A tryptophan on a helical turn stands out among the strands and loops of this binding site, with a second tryptophan and several tyrosines for company. The site belongs to a B30.2/SPRY domain-containing protein from Streblomastix strix, and the binder is a 63-residue minibinder. Every structure here is modelled, and every effect on binding is predicted by computation rather than measured.

Target sequence: MKPKLPLNSPIALINQDPSDIEIIDMDGYKKKIIKKLYKWNTISLSQVLEDGIWEMESEFANDKHAAIGIVRDSHNLVVGKAAIESPNDQHTAILYNQSWGSGYVHCKGNNTPGKTGFKGNQKVKQQFDQGKGTLIFFIDGIQQPVYITGIKEKVRFIVSWYYANQSCIIHSLKKLAEPTTSHVANEVAVQW

Starting binder: VTLREGERVEISRTENGFLKVRYTLADGEELDHVFPKKFPSDERKRLALVQEFIDDVRAGRAR

Here is the predicted structure of the unmutated complex.
Amino acid sequence: MKPKLPLNSPIALINQDPSDIEIIDMDGYKKKIIKKLYKWNTISLSQVLEDGIWEMESEFANDKHAAIGIVRDSHNLVVGKAAIESPNDQHTAILYNQSWGSGYVHCKGNNTPGKTGFKGNQKVKQQFDQGKGTLIFFIDGIQQPVYITGIKEKVRFIVSWYYANQSCIIHSLKKLAEPTTSHVANEVAVQW
Amino acid sequence: VTLREGERVEISRTENGFLKVRYTLADGEELDHVFPKKFPSDERKRLALVQEFIDDVRAGRAR
């Protein structure tokens, strides 16, 4: 039995607007995404999260408005509309970066205060656990207390942003054999 | 809010009550931004967020 360690899964992104988003291959498996226009764009990975435990790690180059999270698999994201704006808002949950939403968590139109927002050059990670129905966030390896629960449907990982001259590296996409999450002090569950 | 000739700003709410700003440039290009803050009742707060967005756009385009 060999696959005890998580393996990198292919990172494939759905690019609905090539004039706004450029995708560059890095290090043989990572992706760098470059934001080119001043417009809302929420990009998803094509991998459908429907079983097991999935984890995505990303890193933004600067402090311009950004977020990470999930979208309902059945929803076609509308370019030009924010992840927190109709029609996308009813199908998304995100962790805001510091500059945009001060580390709040959005879920289907509602904001919940968080601990802190991520900044440029930080490793930001999200772990989806289908069995528990949870989405849990990490900033520089520190598990965040606000998380999403009650996820009982297929979802996809997303990156959401607005400003030109931001970039994001997706370092990895992994299917884990077991969760690396724990109970943390002052945790708050946000119902999907 | 300091607008250049031909520019326009429109302030509105999203369906969830968040502050939305439409900045129209002199060439007619429309830039929409949404703040994850409930529409502030204080006009000074609203205009400060509007000005922040406009300044960010201008700074980014001047490079």

That helical tryptophan is the target's W100. The binder's third strand runs across the site, making backbone hydrogen bonds to W100 and to target W40 and Y162. The binder's 15–16 loop reaches target S86 and D89, while its helix lies against target Y38, Y162 and Y163. Each design mutates the binder and is compared with the reference, the best design so far, initially the starting sequence.

Design 1 is F18W, and the predicted effect is strongly negative. In the binder's second strand, F18 rests against target I84 and N111. Tryptophan keeps both, reaches target G109 and hydrogen-bonds to the I84 backbone. Farther away, however, binder H33 loses target Y162 and binder F53 loses target Y163. The larger ring may be accommodated at the expense of the fit elsewhere.

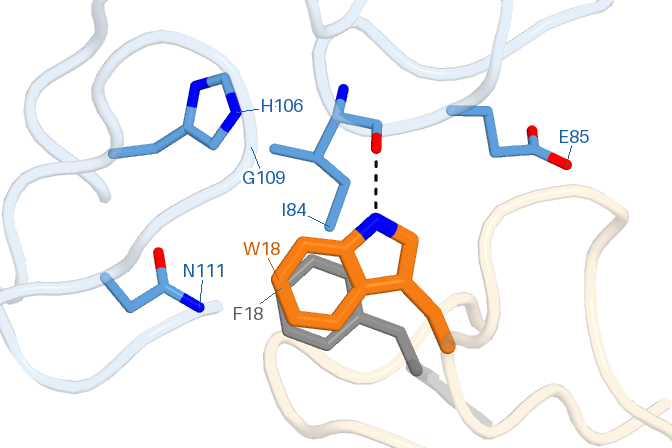
F18W beside target I84, E85, H106, G109 and N111, with the old side chain gray, the new one orange and target residues blue. Each close-up shows one of several predicted models, with close polar atoms joined by dashes; some don't hold up in repeat predictions, and the text doesn't count them.

Design 2, E15D, has a large negative predicted effect. The loop glutamate touches target S86 and hydrogen-bonds to it, whereas the aspartate variant cannot be placed reliably on the target. Since the charge is unchanged, the missing methylene may matter for reach or for the shape of the loop.

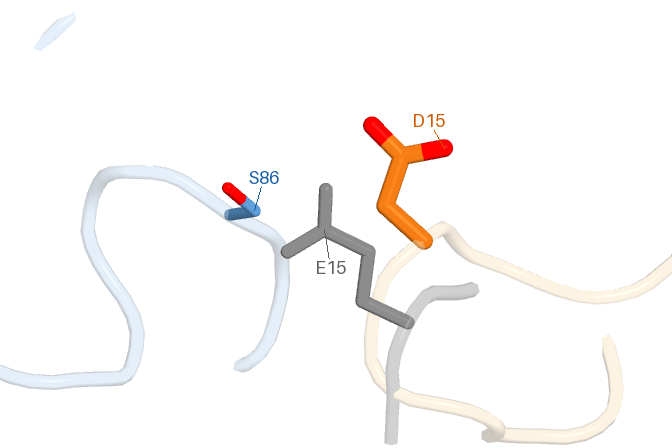
E15D with target S86.

With I54V in design 3, the predicted effect is neutral. Neither side chain at this helix position makes lasting contact with the target, so losing a methyl group takes nothing from the interface. The reference stays.

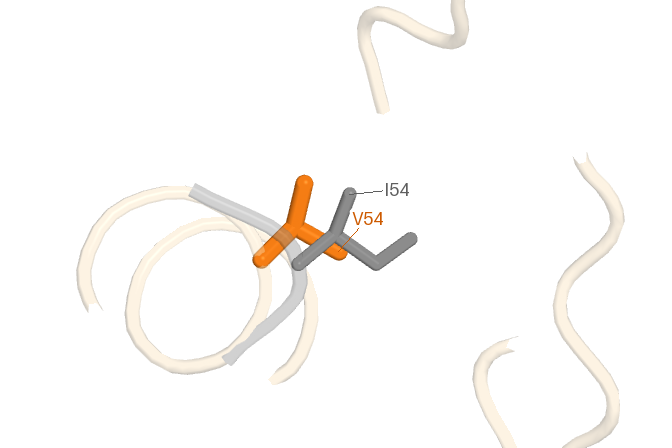
I54V, with no target residue near enough to draw.

Design 4 combines H33N and D56E, for a negative predicted effect. In the third strand, H33 nestles among target W40, H65, Y162 and Y163. Asparagine retains the hydrogen bond to H65 but gives up the ring's close fit. On the helix, E56 still touches target Y163 and trades the hydrogen bond to it for a salt bridge with target K64. Lost aromatic contact is a plausible cost, though the mutations cannot be separated.

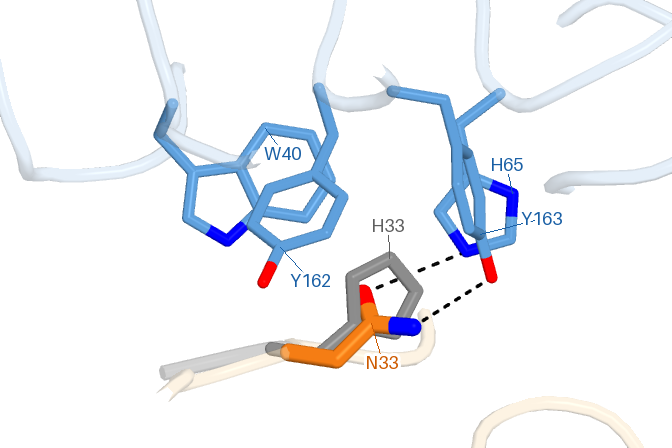
H33N among target W40, H65, Y162 and Y163.

For design 5, F18Y with L31I, the predicted effect is strongly negative. Y18 stays on target I84, loses N111 and hydrogen-bonds to the target's G109 backbone. In the third strand, residue 31 moves from target Y38 to Y162. The binder shifts as a whole, and its H33 and F53 both leave Y162. Either the added hydroxyl or the altered branching could be responsible.

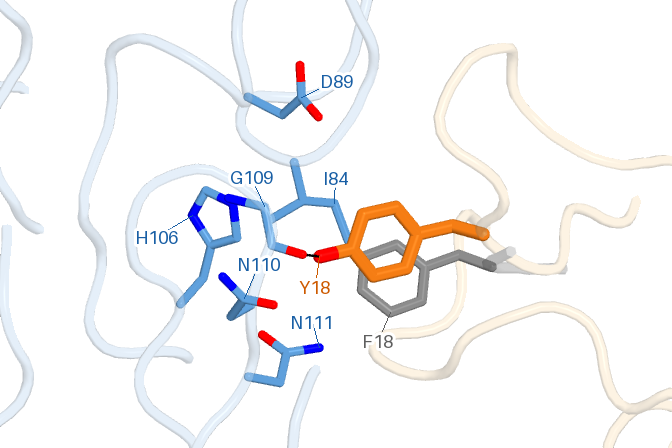
F18Y near target I84, D89, H106, G109, N110 and N111.

Design 6 carries R61K, and its predicted effect is positive. Near the end of the binder's helix, lysine lies against target Y38 just as arginine does, and both offer an aliphatic stem and a positive charge suited to an aromatic ring. Binder F18 loses its contact with target N111. The contacts do not explain the gain. This design becomes the reference.

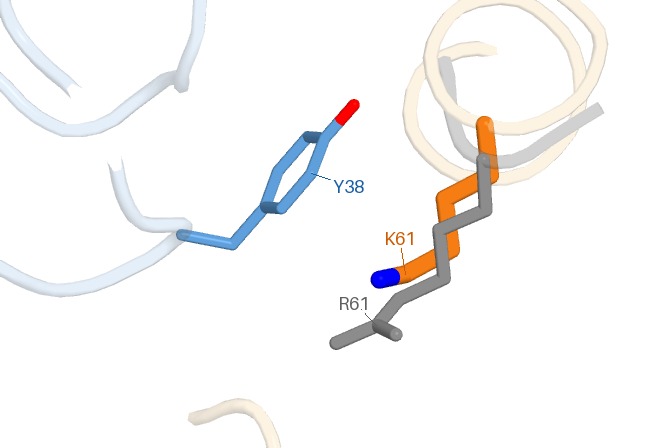
R61K next to target Y38.

E15T and H33N together give design 7 a large negative predicted effect. The short threonine only grazes target S86 and D89, without the glutamate's hydrogen bond to S86. N33 again keeps its bond to target H65 while losing the ring contacts, here with target W40, H65 and Y162. A salt bridge appears between binder D56 and target K64, but apparently cannot offset thinner contact in both the loop and the strand.

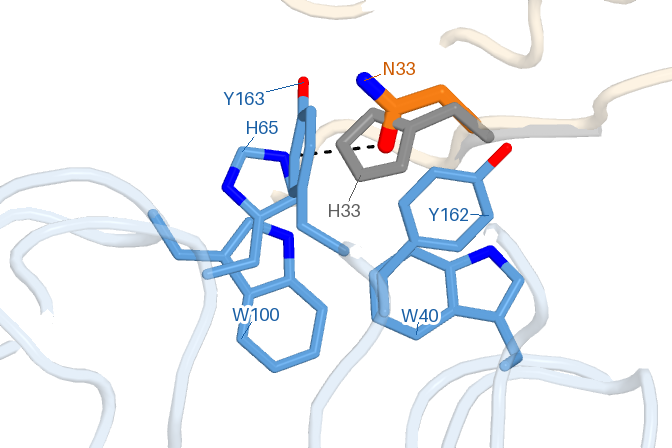
H33N with target W40, H65, W100, Y162 and Y163.

In design 8, V34G and F53Y, the predicted effect is sharply negative. In the reference, V34 meets target W40, A82 and I84 and bonds through its backbone to target W100, while F53 on the helix sits against target tyrosine. The variant has no dependable binding position. Glycine removes a hydrophobic side chain and may loosen the strand, but the extra hydroxyl at 53 could also interfere.

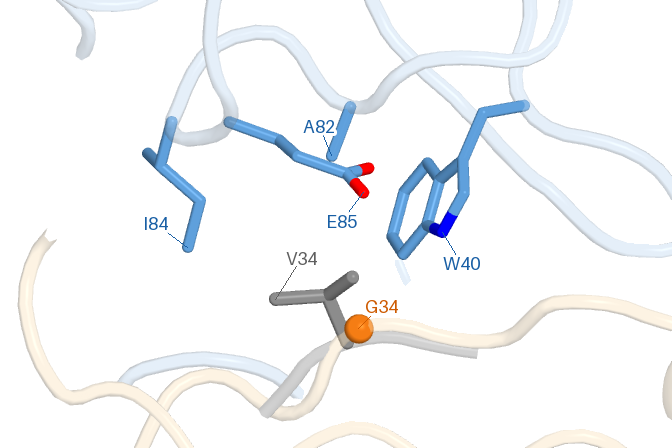
V34G, overlaid on the earlier design's pose, with target W40, A82, I84 and E85.

Design 9 pairs F35G with K61M, and the predicted effect is negative. F35 only brushes target H65, I84 and W100, and glycine still skims the latter two. M61 loses the lysine's contact with target Y38. Binder H33 also leaves target W40 and Y162, and binder V34 leaves target A82. F35 may support its strand neighbours more than its light contact suggests, although the loss at 61 could equally contribute.

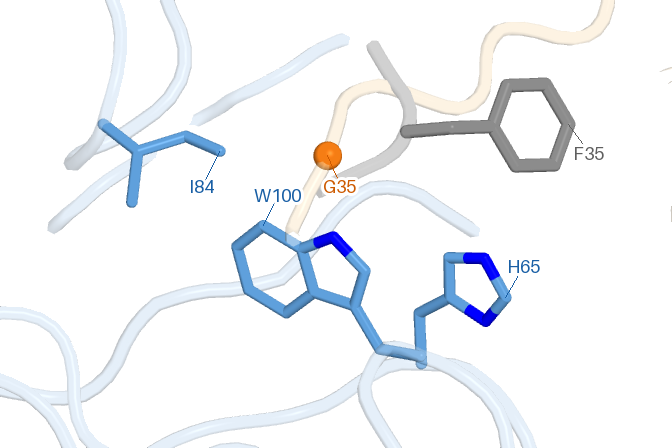
F35G beside target H65, I84 and W100.

The F18L and D32S mutations of design 10 have a negative predicted effect. Leucine still touches target I84, and serine preserves the third strand's backbone hydrogen bond to target Y162. The visible loss is at binder V34, which no longer sits against target W40, A82 or I84. Either mutation may subtly change how the binder's sheet is seated.

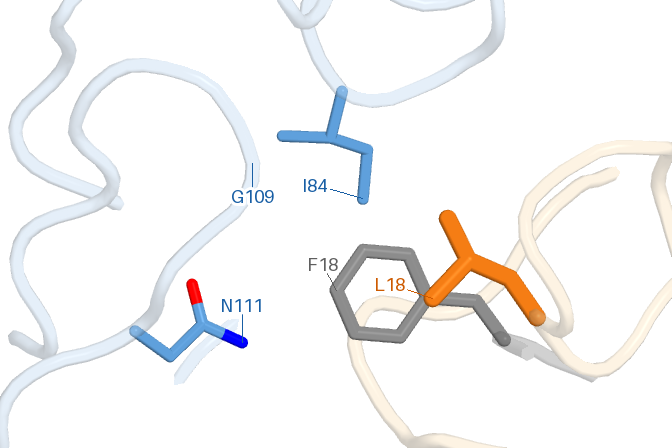
F18L with target I84, G109 and N111.

Design 11 introduces N16I and L31F, with a strongly negative predicted effect. In the reference, N16 hydrogen-bonds to target D89 and the target's I84 backbone, and L31 leans on target Y38. No trustworthy arrangement emerges for the variant. Isoleucine cannot make side-chain hydrogen bonds and is often ill suited to tight turns, while phenylalanine may crowd Y38. Their shares are unresolved.

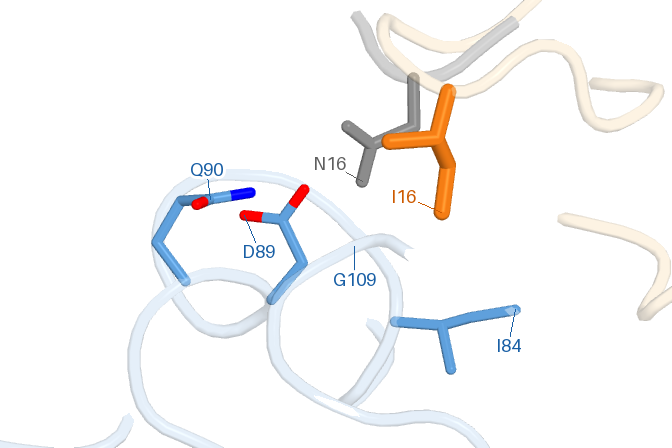
N16I near target I84, D89, Q90 and G109.

For S12T with K37V, design 12, the predicted effect is positive. Position 12 is in the first strand and 37 is in the loop after the third, and neither holds a steady target contact before or after. Elsewhere, binder F18 regains target N111, binder D56 forms a salt bridge with target K64, and binder V34 loses target W40. The benefit may be indirect, perhaps through β-branched side chains stiffening the backbone, and neither mutation can be credited alone. Both join R61K in the new reference.

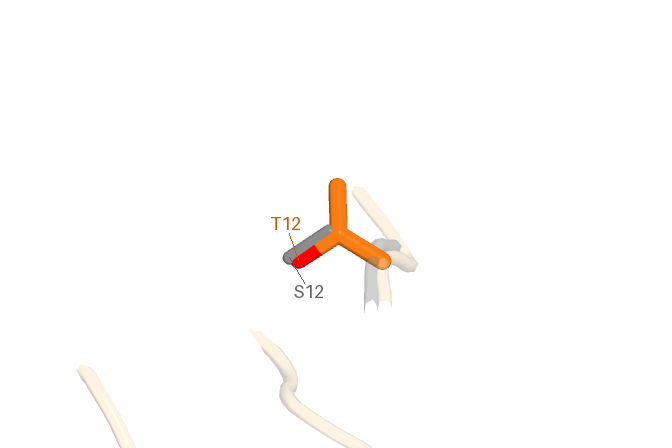
S12T, with no target residue within drawing range.

Design 13 makes R13E and P36A, and the predicted effect is negative. Residue 13, in the first strand, stays clear of the target. A36, just past the third strand, keeps the proline's contacts with target Y96 and W100 and its backbone hydrogen bond to target N111. Binder D56 loses its hydrogen bond to target Y163. The local contacts explain little, and either proline's lost rigidity or the charge reversal could matter.

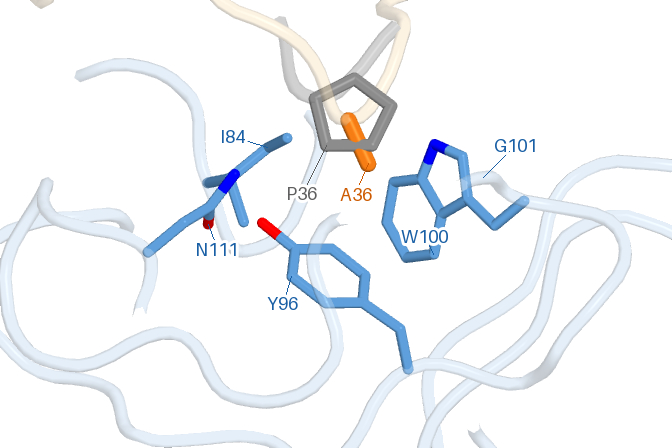
P36A with target I84, Y96, W100, G101 and N111.

I11L, in design 14, is essentially neutral in its predicted effect. Neither isomer at this first-strand position engages the target. Binder V34 recovers its contact with target W40, without an evident benefit, and the mutation is not kept.

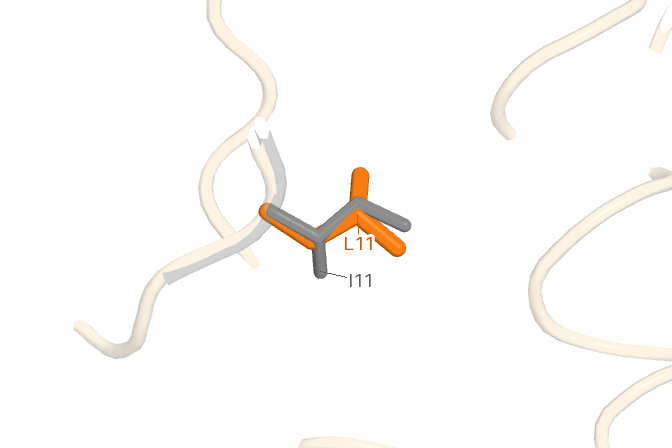
I11L, with no target residue close enough to show.

Design 15 is R22H, and the prediction is again about unchanged. This second-strand position has no sustained target contact as arginine or histidine, which probably explains its tolerance. Binder V34 touches target W40 here too, and the reference remains design 12.

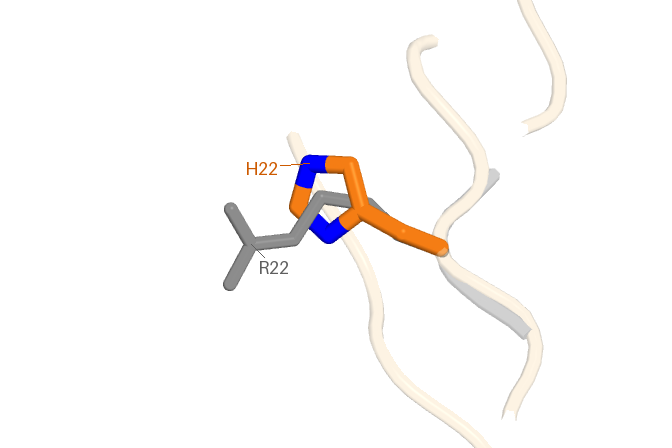
R22H, with no target residue near enough to appear.

Design 16 brings together F18Y and V34H, and the predicted effect is strongly negative. In the reference, F18 and V34 both lie against target I84, with F18 also reaching target N111 and V34 target A82. The variant's placement is uncertain. Enlarging both side chains and making them more polar plausibly spoils their fit around this hydrophobic residue, though neither change is isolated.

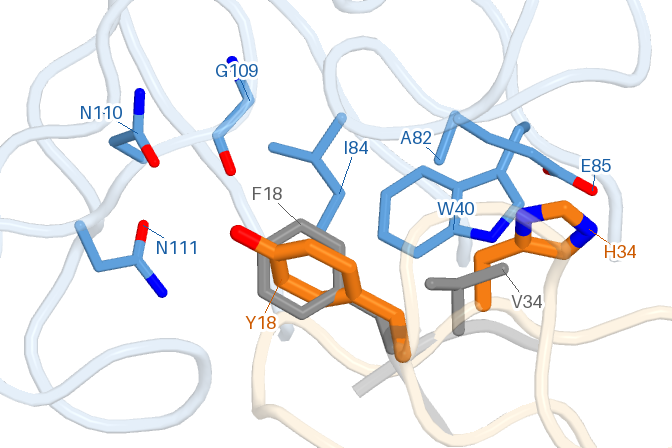
V34H and F18Y, superimposed on the earlier design's pose, with target W40, A82, I84, E85, G109, N110 and N111.

With P36L and E52Q, design 17 shows a large negative predicted effect. The reference's P36 fits against target Y96 and W100, while E52 on the helix has only glancing contact with target H65. The variant yields no credible bound position. Leucine may be too bulky here and, like alanine, lacks proline's backbone constraint, but removing the charge at 52 may also count.

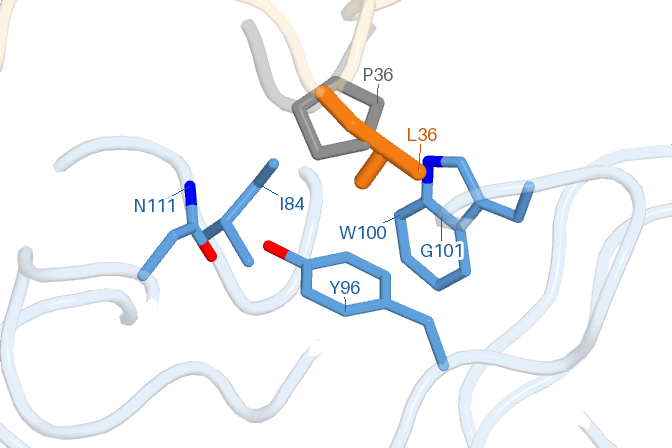
P36L among target I84, Y96, W100, G101 and N111.

Design 18 changes adjacent helix residues, D56L and V57L, and the predicted effect is heavily negative. L56 still touches target Y163, but cannot make the aspartate's hydrogen bond to it or the salt bridge with target K64. L57 presses against target Y38 and Y163, which valine only skims, while binder L31 loses Y38. The added hydrophobic contact seems a poor exchange for the polar bonds, and the larger L57 may also displace L31.

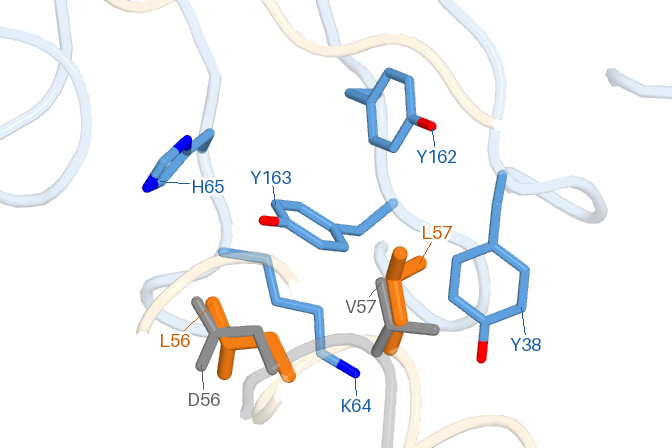
D56L and V57L with target Y38, K64, H65, Y162 and Y163.

The best design overall is design 12, carrying S12T, K37V and R61K. Its predicted binding is far better than that of the starting sequence, and its interface is modelled with confidence.

Final binder: VTLREGERVEITRTENGFLKVRYTLADGEELDHVFPVKFPSDERKRLALVQEFIDDVRAGKAR

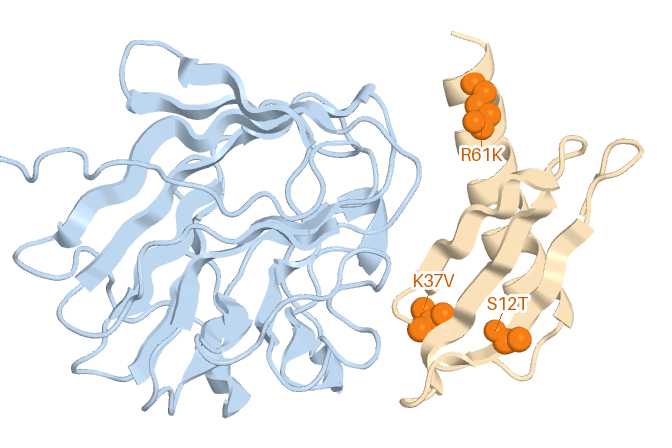
The final complex, with the target pale blue, the binder pale orange and the side chains that differ from the start as orange spheres.

For this target, the predictions favor a binder strand held by backbone hydrogen bonds, from D32 to target Y162 and from V34 to target W100, followed by one from P36 to target N111. Along it, they favor leucine at 31 against target Y38, a histidine ring at 33 among target W40, H65 and Y162, a compact hydrophobic side chain at 34 against target A82 and I84, and phenylalanine at 35. Proline suits position 36, beside target Y96 and W100. Phenylalanine at 18 completes the cover over target I84.

Around this center, the preferred contacts are largely polar: glutamate at 15 for target S86, asparagine at 16 for target D89, and aspartate at 56 for target K64 and Y163. On the helix, phenylalanine at 53 meets target Y162 and Y163, and lysine at 61 meets target Y38. Threonine at 12 and valine at 37 are favored as a pair, while positions 11, 22 and 54 tolerate the substitutions tried.

The clearest changes to avoid, each tested alone, are enlarging 18 to tryptophan and shortening 15 to aspartate. Paired mutations also argue, less decisively, against glycine in the third strand, losing the ring at 33, adding bulk at 34 or 36, and making 16 or 56 hydrophobic. A new hydrogen bond or salt bridge is not enough for a predicted gain when the surrounding fit is lost.